The target is acyl carrier protein from Campylobacter, and the sequence shown may be one domain of it.

Target sequence: MEEIRAIFKQIGKDEIDEFYEDLVFGGFIDSLDIINLVNAIENKFEIEIDLEDITPENFYSFQTIRELICKSQKK

Starting antibody, heavy-chain then light-chain variable domain, with residues counted sequentially along each chain: VH: EVQLLESGGGLVQPGGSLRLSCAASGFTFSDYGMAWVRQAPGKGLEWVSLLSGGGGNTYYADSVKGRFTISRDNSKNTLFLQMNRLRVEDTAVYFCVRAYFDGFYIMELWGRGTLVTVSS VL: DIQMTQSPSTLSASVGDRVTMTCRASQTTFLALAWYQQKPGKAPKLLIYQASTLQSGIPSRFSGSGSGTEFTLTISSLQPDDVATYYCQQSFGGFTFGLGTKVEIK

Computed backbone of the complex, before any changes:
């Protein structure tokens, strides 16, 4: 969780933490923020996130983002 | 045999209220998200509101926030839209929509619509 | 909010023609884009979801392509039954429809 919090800080979203839910549909992050998150995640974890996995569901919370990273690492 | 049937449309004065209902049949109602989409006469489609399937999350277009309330009664397989402080620009056919969730909401099944006319 | 711009507003073609229409988003929707067909007096019908996945029961002459901010709906051989208005809709942030492309036969 600290790794994901650091990424949110890196993209200028310091106010968002592990207790936030519904990040996309709740209006906390938009699709431009998702581009920045994906770039930061791919660099930090040395992975490629598939385009079809970039969804509001997978960016629902820190926990779902961690699950997405885990899924992408197994490829 | 999946069906969505809207009712409760009609003529109402500006400032008035109206409650739309949508009777659902042929599927497990509680498993699906539901939405309202409207179309003013001769115009395009405008999303109004969405209610998630399992979590009870509600979302509203900015044009209706604070005036409209989406709800459901799973025991009666019925979706509702409570519309308050109606304006002339709310005049439209209102469609009940079943929203399938697969990472995104997919507005897959539409009812026939019910006409709401707001005029003095 | 992500705004959707459809072009052209009206498209006239002959039966058998290949027809294309476009939908442009103000911000990336990634793959969260659907296409609908609506005939006068009828409810919209879902054609394509997730940019390119054909809905069950839709004729294979319909196809979708694109990602991000630019999407295309194609009818490979226009039929009389395809006279309708076509709407795109994004579902990444909000649920915004385009204004539609009306398809007519010459």
């Amino acid at each position: 969780m600290e790794e994901i919090r650091a990424i949110f800080k890196q993209i200028g979203k310091d106010e968002i933490d592990e207790f936030y839910e519904d990040l996309v549909f709740g209006g906390f992050i938009d699709s431009l923020d998702i581009i920045n998150l994906v770039n930061a995640i791919e660099n930090k974890f040395e992975i490629e996130i598939d385009l079809e996995d970039i969804t509001p569901e997978n960016f629902y919370s820190f926990q779902t983002i961690r699950e997405l990273i885990c899924k992408s690492q197994k490829k | 045999e999946v069906q969505l049937l809207e009712s409760g449309g009609g003529l109402v004065q500006p400032g008035g209220s109206l409650r739309l209902s949508c009777a659902a049949s042929g599927f497990t109602f509680s498993d699906y998200g539901m939405a309202w989409v409207r179309q003013a006469p001769g115009k395009g489609l405008e999303w109004v509101s969405l209610l998630s399937g399992g979590g009870g999350n509600t979302y509203y277009a900015d044009s209706v926030k604070g005036r409209f309330t989406i709800s459901r009664d799973n025991s009666k397989n019925t979706l509702f839209l409570q519309m308050n402080r109606l304006r002339v620009e709310d005049t439209a056919v209102y469609f009940c929509v079943r929203a399938y969730f697969d990472g995104f909401y997919i507005m897959e099944l539409w009812g026939r619509g019910t006409l709401v006319t707001v005029s003095s | 909010d992500i705004q959707m711009t459809q072009s052209p507003s009206t498209l006239s073609a002959s039966v058998g023609d290949r027809v294309t229409m476009t939908c442009r988003a103000s911000q990336t929707t990634f793959l969260a884009l659907a296409w609908y067909q609506q005939k006068p007096g009828k409810a919209p019908k879902l054609l394509i979801y997730q940019a390119s996945t054909l809905q069950s029961g839709i004729p294979s002459r319909f196809s979708g392509s694109g990602s991000g901010t630019e999407f295309t709906l194609t009818i490979s051989s226009l039929q009389p039954d395809d006279v309708a208005t076509y709407y795109c809709q994004q579902s990444f942030g909000g649920f915004t429809f385009g204004l539609g492309t009306k398809v007519e036969i010459k």

Every structure and every outcome below is computed: the verdicts rest on predicted interface scores, not on measured affinities.

What does tyrosine in place of heavy-chain Phe104, in the CDR-H3 loop, do to the starting design? The mutation is superior by the score, and tyrosine becomes part of the parent. In the model, the old phenylalanine lies against the target's Thr55 and Pro56, while the new tyrosine keeps only Pro56. The contacts therefore don't explain the gain. Tyrosine stays aromatic and adds a polar hydroxyl, which may suit this spot.

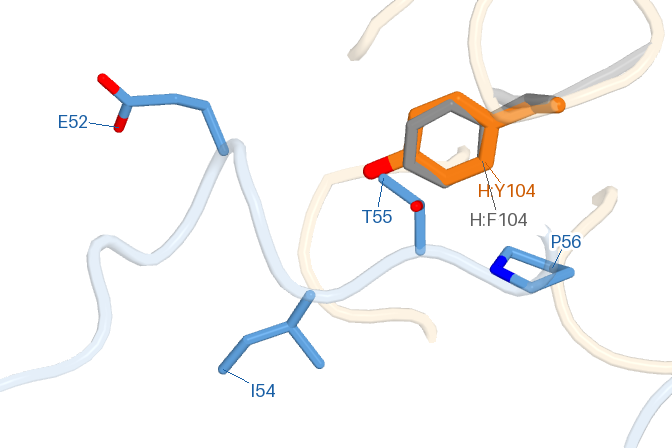
Close-up of tyrosine in place of heavy-chain Phe104, with the old side chain in gray, the new one in orange and the target's Glu52, Ile54, Thr55 and Pro56 in blue. Throughout, dashed lines are the polar contacts of just the one model drawn; a bond that most other predictions lack is treated as absent in the text.

Can the parent take two mutations at once, tryptophan in place of heavy-chain Tyr105 (CDR-H3) and isoleucine in place of light-chain Leu31 (CDR-L1)? By the score the pair is inferior, so the parent stands. Both positions keep their old neighbors: residue 105 still meets the target's Phe25, and residue 31 still meets Leu51 and Glu52. Heavy-chain Tyr104 even gains a hydrogen bond to the backbone of Ile54, though light-chain Phe92 lets go of that same residue. Nothing here clearly accounts for the loss, and the step cannot say which mutation is to blame.

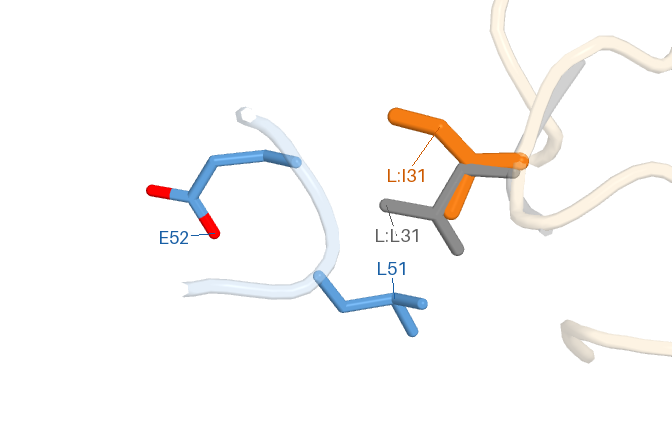
Close-up of isoleucine in place of light-chain Leu31, with the target's Leu51 and Glu52.

What if serine takes the place of heavy-chain Tyr59, in CDR-H2, while phenylalanine takes the place of heavy-chain Tyr105? This double mutant is far inferior by the score, and the parent is unchanged. Tyr59 hydrogen-bonds to the target's Asp22 and rests on both Asp22 and Phe25; serine holds on to none of this. Phe105 still covers Phe25. The likelier culprit is serine, probably because it is too small to reach what tyrosine reached, but the two mutations are not tested apart.

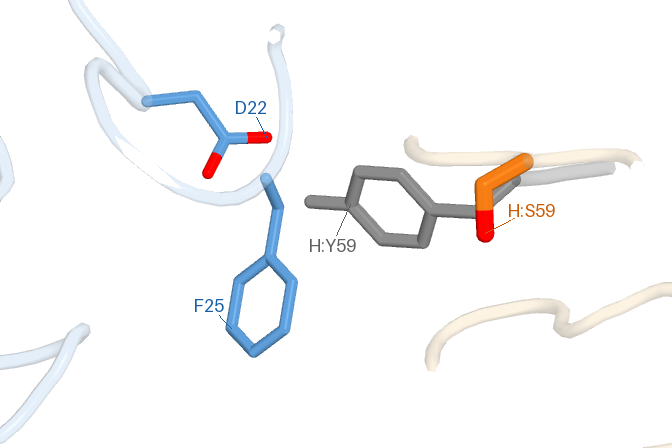
Close-up of serine in place of heavy-chain Tyr59, with the target's Asp22 and Phe25.

How does the parent respond to leucine in place of light-chain Phe30, in CDR-L1? Far inferior by the score is the answer, and since this mutation is made alone, the drop belongs to it. Phenylalanine nestles among the target's Ser31, Ile34, Ile35, Leu51 and Ile54. Leucine, also greasy but smaller and not aromatic, keeps only Leu51 and Ile54, and light-chain Phe92 loses Ile54 as well. The pocket is probably left underfilled.

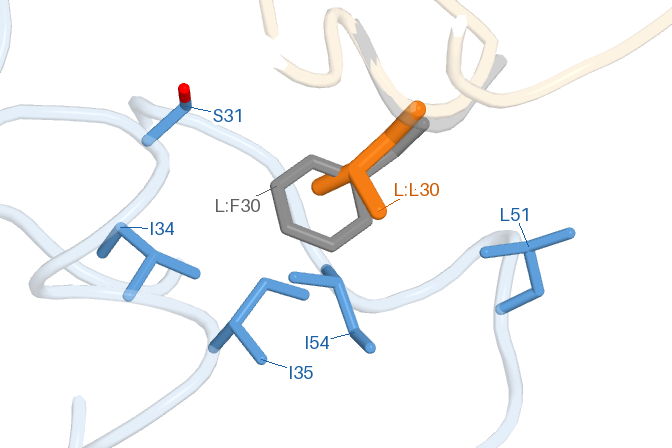
Close-up of leucine in place of light-chain Phe30, with the target's Ser31, Ile34, Ile35, Leu51 and Ile54.

Would phenylalanine in place of heavy-chain Tyr59, together with methionine in place of light-chain Phe92 (CDR-L3), serve as well? The combination is inferior by the score and is not kept. Phe59 still rests on the target's Asp22 and Phe25 but has no hydroxyl, so the hydrogen bond to Asp22 is gone. At position 92, phenylalanine touches Val24, Ser31, Ile34, Ile54, Thr55 and Pro56, and methionine holds only the last three. Either loss could matter, and the step does not weigh one against the other.

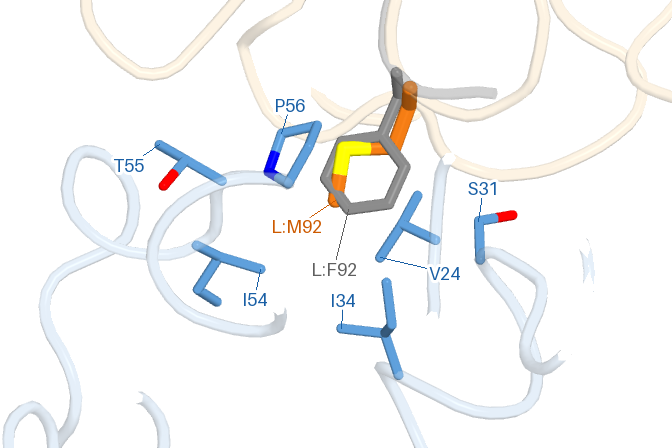
Close-up of methionine in place of light-chain Phe92, with the target's Val24, Ser31, Ile34, Ile54, Thr55 and Pro56.

What follows from phenylalanine in place of heavy-chain Tyr59 when it is joined by tryptophan in place of light-chain Phe30? Judged by the score, the result is far inferior, and the parent remains. Phe59 again gives up the hydrogen bond to the target's Asp22. Trp30 looks well placed on paper: it gains a hydrogen bond to Ser31 and still lies against Ile34, Ile35, Leu51 and Ile54. Tryptophan may simply be too bulky for this pocket, though the companion mutation leaves that open.

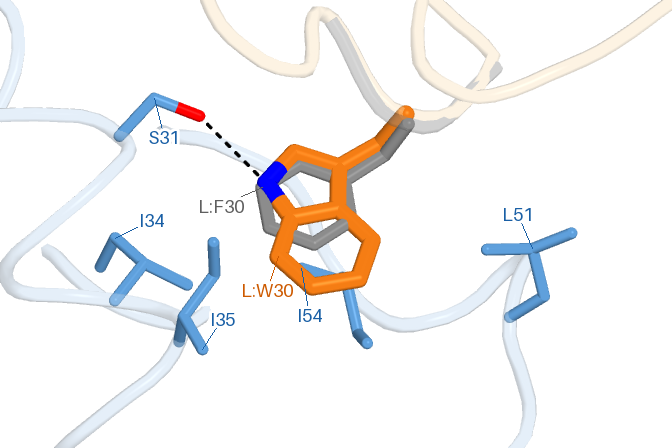
Close-up of tryptophan in place of light-chain Phe30, with the target's Ser31, Ile34, Ile35, Leu51 and Ile54.

Does the parent accept histidine in place of heavy-chain Asn57 (CDR-H2) along with tyrosine in place of light-chain Phe92? The pair proves far inferior by the score and goes no further. Asn57 has only slight contact with the target's Asp22 and Tyr60, whereas Phe92 sits in the middle of a broad, mostly greasy patch. For the double mutant the prediction settles on no trustworthy arrangement, so there are no new contacts to read. The cause stays open.

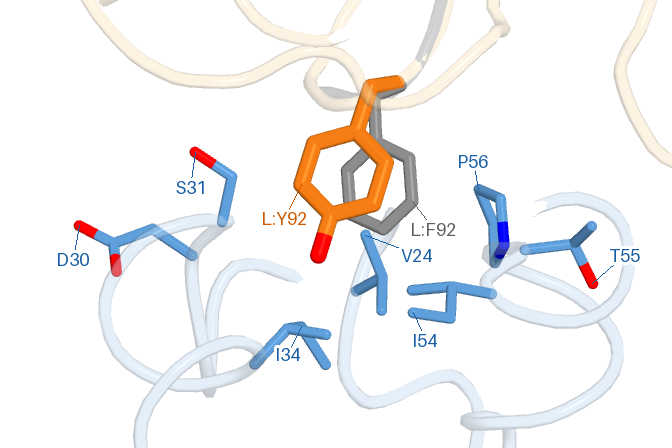
Close-up of tyrosine in place of light-chain Phe92, the variant laid onto the earlier design's pose, with the target's Val24, Asp30, Ser31, Ile34, Ile54, Thr55 and Pro56.

And if the same tyrosine in place of light-chain Phe92 comes with serine in place of heavy-chain Gly103, in CDR-H3? Once more the design is far inferior by the score, and the parent holds. Gly103 hydrogen-bonds through its own backbone to the target's Glu57; serine loses those bonds and only grazes Thr55, Pro56 and Glu57. Tyr92 keeps every neighbor Phe92 had, yet the modelled pose shifts and light-chain Phe30 loses Ile35. Blame cannot be divided between the two mutations.

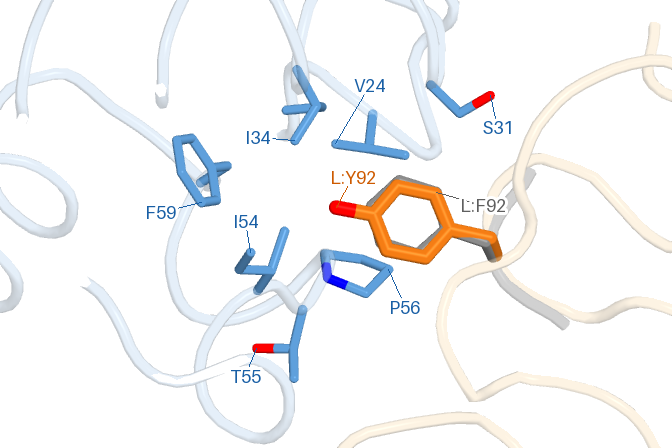
Close-up of tyrosine in place of light-chain Phe92, with the target's Val24, Ser31, Ile34, Ile54, Thr55, Pro56 and Phe59.

What does tryptophan in place of heavy-chain Gly103 do on its own? It is inferior by the score, and glycine stays. The backbone hydrogen bonds to the target's Glu57 disappear, and the large new ring lies against Thr55 instead. That single contact presumably does not repay the lost bonds.

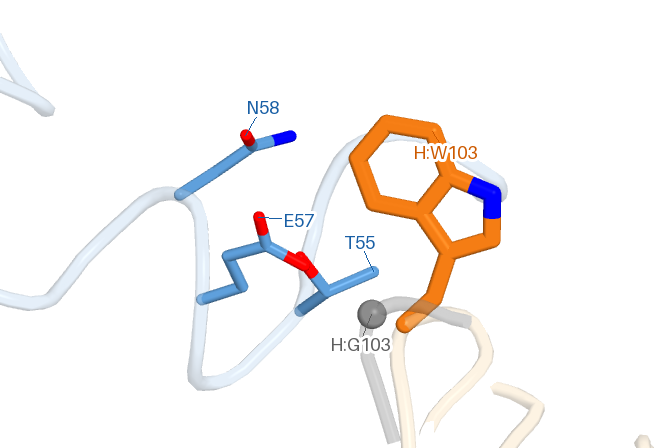
Close-up of tryptophan in place of heavy-chain Gly103, with the target's Thr55, Glu57 and Asn58.

How about lysine in place of heavy-chain Gly103, paired with leucine in place of light-chain Gly94, in CDR-L3? The pair is superior by the score, and both mutations enter the parent. The bonds to the target's Glu57 are lost here too, but Lys103 forms a salt bridge with Glu52. Leu94 covers Phe25, which Gly94 did not touch, and heavy-chain Tyr104 gains a hydrogen bond to the backbone of Ile54. A positive charge facing an acidic residue is a plausible source of the gain, though Leu94 may contribute just as much.

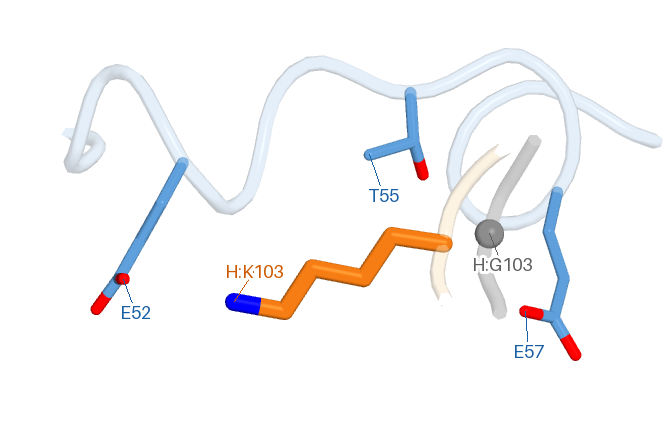
Close-up of lysine in place of heavy-chain Gly103, with the target's Glu52, Thr55 and Glu57.

Can serine replace light-chain Thr28, in CDR-L1, while tyrosine replaces light-chain Phe92? The outcome is far inferior by the score, and neither is kept. Ser28 preserves the backbone hydrogen bond to the target's Ser31 but, lacking threonine's methyl group, no longer rests on Ser31 and Ile35. Light-chain Gln27 also loses Leu32. Tyr92 touches everything Phe92 touched, so contacts alone don't show what harm, if any, it does.

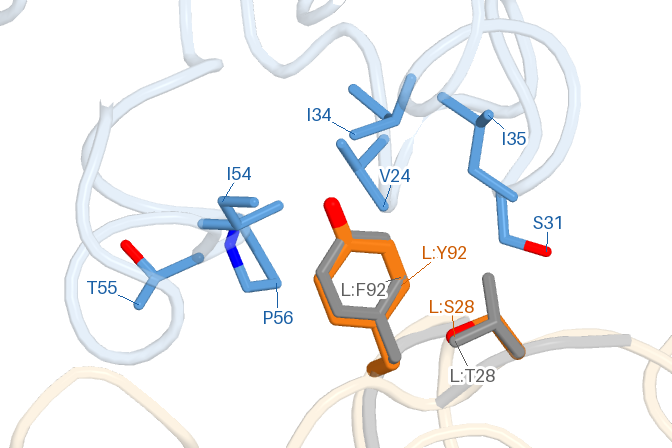
Close-up of tyrosine in place of light-chain Phe92 and serine in place of light-chain Thr28, with the target's Val24, Ser31, Ile34, Ile35, Ile54, Thr55 and Pro56.

What becomes of the parent with tryptophan in place of heavy-chain Tyr104 and arginine in place of light-chain Phe92? It turns far inferior by the score, and the parent is retained. Tyr104 bonds to the backbone of the target's Ile54 and lies on Thr55 and Pro56, close to the patch Phe92 fills. With both changed, the model offers no reliable placement. Putting arginine's charge among greasy residues is a likely problem, but tryptophan is not cleared.

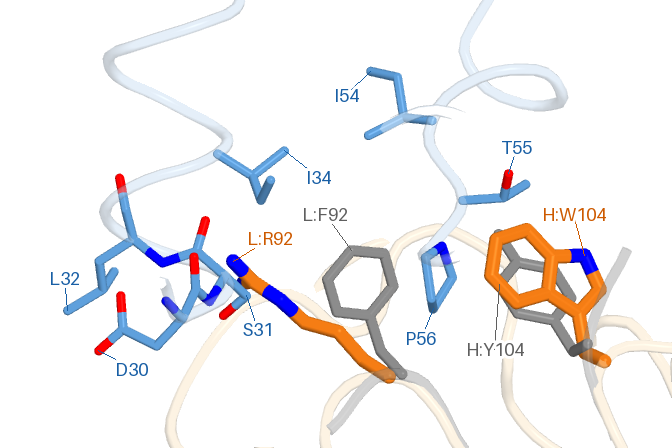
Close-up of arginine in place of light-chain Phe92 and tryptophan in place of heavy-chain Tyr104, the variant laid onto the earlier design's pose, with the target's Asp30, Ser31, Leu32, Ile34, Ile54, Thr55 and Pro56.

Does serine in place of heavy-chain Asp31, in CDR-H1, matter? By the score it is level with the parent, which keeps its aspartate. Neither side chain has a lasting contact with the target, so a flat result is what one would expect.

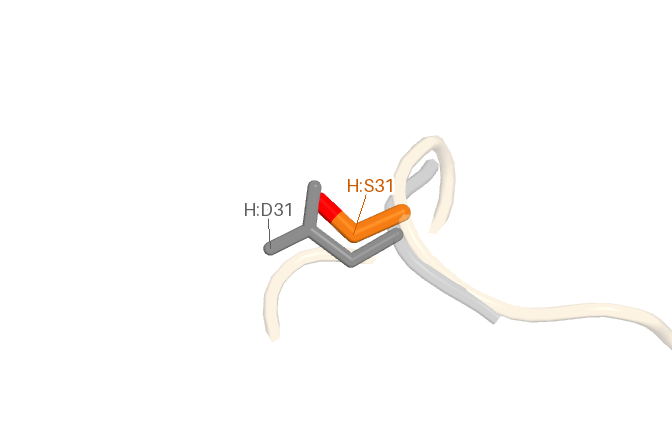
Close-up of serine in place of heavy-chain Asp31, with no target residue close enough to be drawn.

What happens with arginine in place of heavy-chain Phe101 (CDR-H3) and isoleucine in place of light-chain Ser91 (CDR-L3)? The two together are far inferior by the score, and the parent carries on without them. Phe101 rests on the target's Glu57, and Ser91 lightly meets Phe25 and Pro56. In the variant, Arg101 forms a salt bridge with Glu42 and Ile91 has no steady contact, but the whole modelled pose is different. A new salt bridge evidently does not make up for leaving the old site, and the step does not show which mutation drives the move.

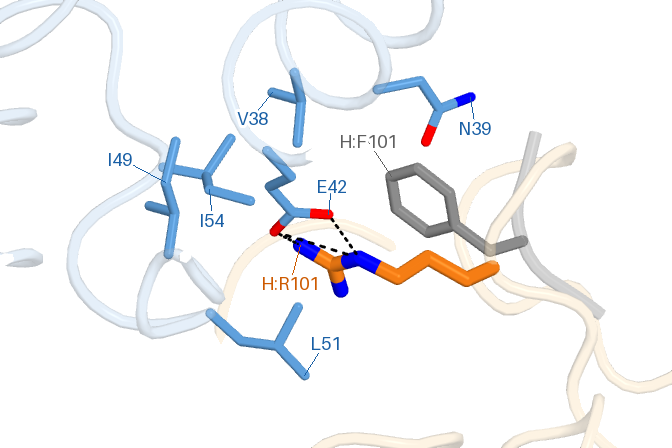
Close-up of arginine in place of heavy-chain Phe101, the old binder laid onto the new pose, with the target's Val38, Asn39, Glu42, Ile49, Leu51 and Ile54.

Could lysine in place of heavy-chain Tyr59 do tyrosine's work beside an acidic residue? Alone, this mutation is far inferior by the score, and tyrosine stays. Lys59 makes a salt bridge with the target's Asp22 and still touches Phe25. What it lacks is an aromatic ring, and charge is apparently no substitute for that here.

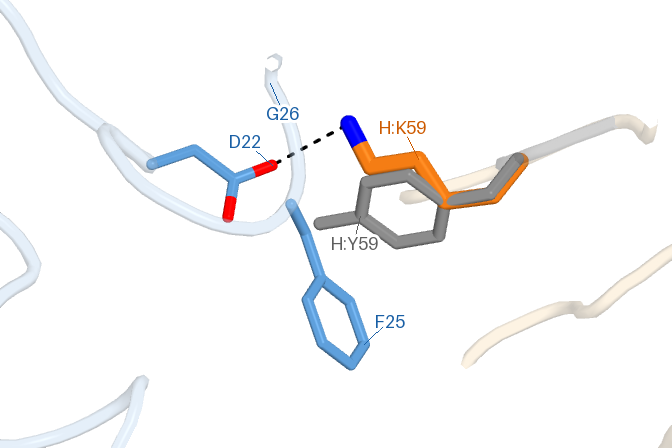
Close-up of lysine in place of heavy-chain Tyr59, with the target's Asp22, Phe25 and Gly26.

Do tyrosine in place of light-chain Phe92 and phenylalanine in place of light-chain Leu94 work together? They come out far inferior by the score, leaving the parent as it was. Tyr92 keeps its neighbors and adds Ile54, with a hydrogen bond to that residue's backbone, while Phe94 still covers the target's Phe25. Since no contact is lost, the list does not explain the fall. A hydroxyl placed in a mostly greasy patch may carry a cost that contacts do not show.

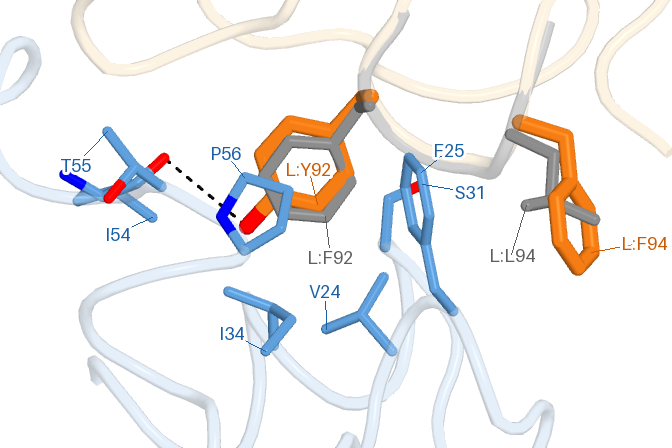
Close-up of tyrosine in place of light-chain Phe92 and phenylalanine in place of light-chain Leu94, with the target's Val24, Phe25, Ser31, Ile34, Ile54, Thr55 and Pro56.

What do arginine in place of heavy-chain Asn57 and lysine in place of heavy-chain Tyr100, in CDR-H3, bring to the parent? The pair is superior by the score, and both mutations are carried forward. Arg57 hydrogen-bonds to the target's Tyr60 and lies against it, where Asn57 had only slight contact. Residue 100 has no steady contact before or after. Lys103 trades its salt bridge with Glu52 for one with Asp53, and ends up near the like charge of Lys71. Arg57's firmer hold is the visible improvement, but added positive charge near an acidic target may also help.

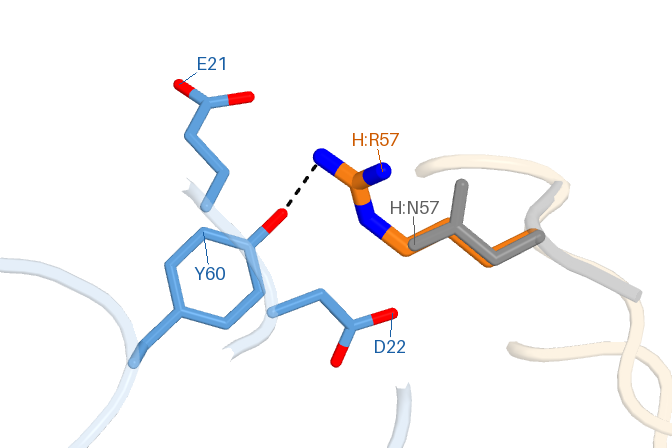
Close-up of arginine in place of heavy-chain Asn57, with the target's Glu21, Asp22 and Tyr60.

This design is the overall best, and it is far superior to the start by the score. It carries Arg57, Lys100, Lys103 and Tyr104 in the heavy chain and Leu94 in the light chain.

Final antibody, heavy-chain then light-chain variable domain: VH: EVQLLESGGGLVQPGGSLRLSCAASGFTFSDYGMAWVRQAPGKGLEWVSLLSGGGGRTYYADSVKGRFTISRDNSKNTLFLQMNRLRVEDTAVYFCVRAKFDKYYIMELWGRGTLVTVSS VL: DIQMTQSPSTLSASVGDRVTMTCRASQTTFLALAWYQQKPGKAPKLLIYQASTLQSGIPSRFSGSGSGTEFTLTISSLQPDDVATYYCQQSFGLFTFGLGTKVEIK

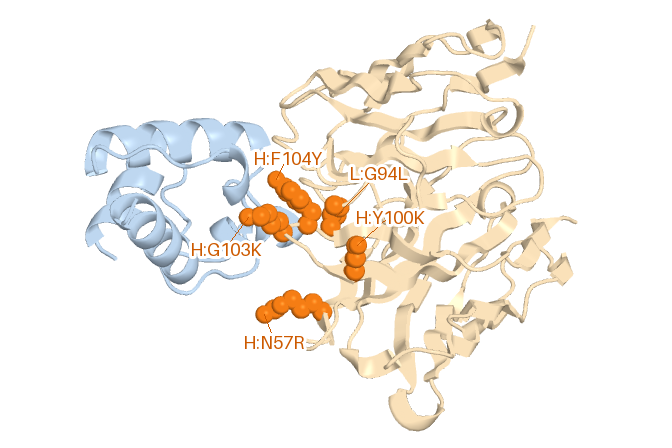
The whole final complex, with the target in pale blue, the binder in pale orange and the side chains that differ from the start as orange spheres.

What, then, do the predictions favor against this target? First, aromatic side chains at the greasy center. Light-chain Phe30 serves the pocket around Ile34, Ile35 and Leu51: leucine fails there on its own, and tryptophan fails in company. Light-chain Phe92 covers Val24, Ile34 and Pro56, and every design that replaces it, with tyrosine, methionine or arginine, scores lower, though always alongside another mutation.

Heavy-chain Tyr59 appears to need both its ring and its hydroxyl, for Phe25 and Asp22. Lysine alone is far inferior, and the pairs containing serine or phenylalanine also lose. Heavy-chain Tyr104 is favored over phenylalanine, the one swap there tested alone.

Around this core, the predictions favor positive charge toward the target's acidic residues, as with Lys103 near Glu52 and Asp53, and a long side chain at position 57 that can reach Tyr60. Leu94 over Phe25 belongs to a successful pair, so its own share is unknown, as is that of Lys100. Charge is no cure-all: it does not rescue position 59, and arginine at 101 appears in a design that leaves the site. The things to avoid are shrinking the central aromatics, putting polar or charged groups in the greasy patch, and judging a mutation by its contacts alone.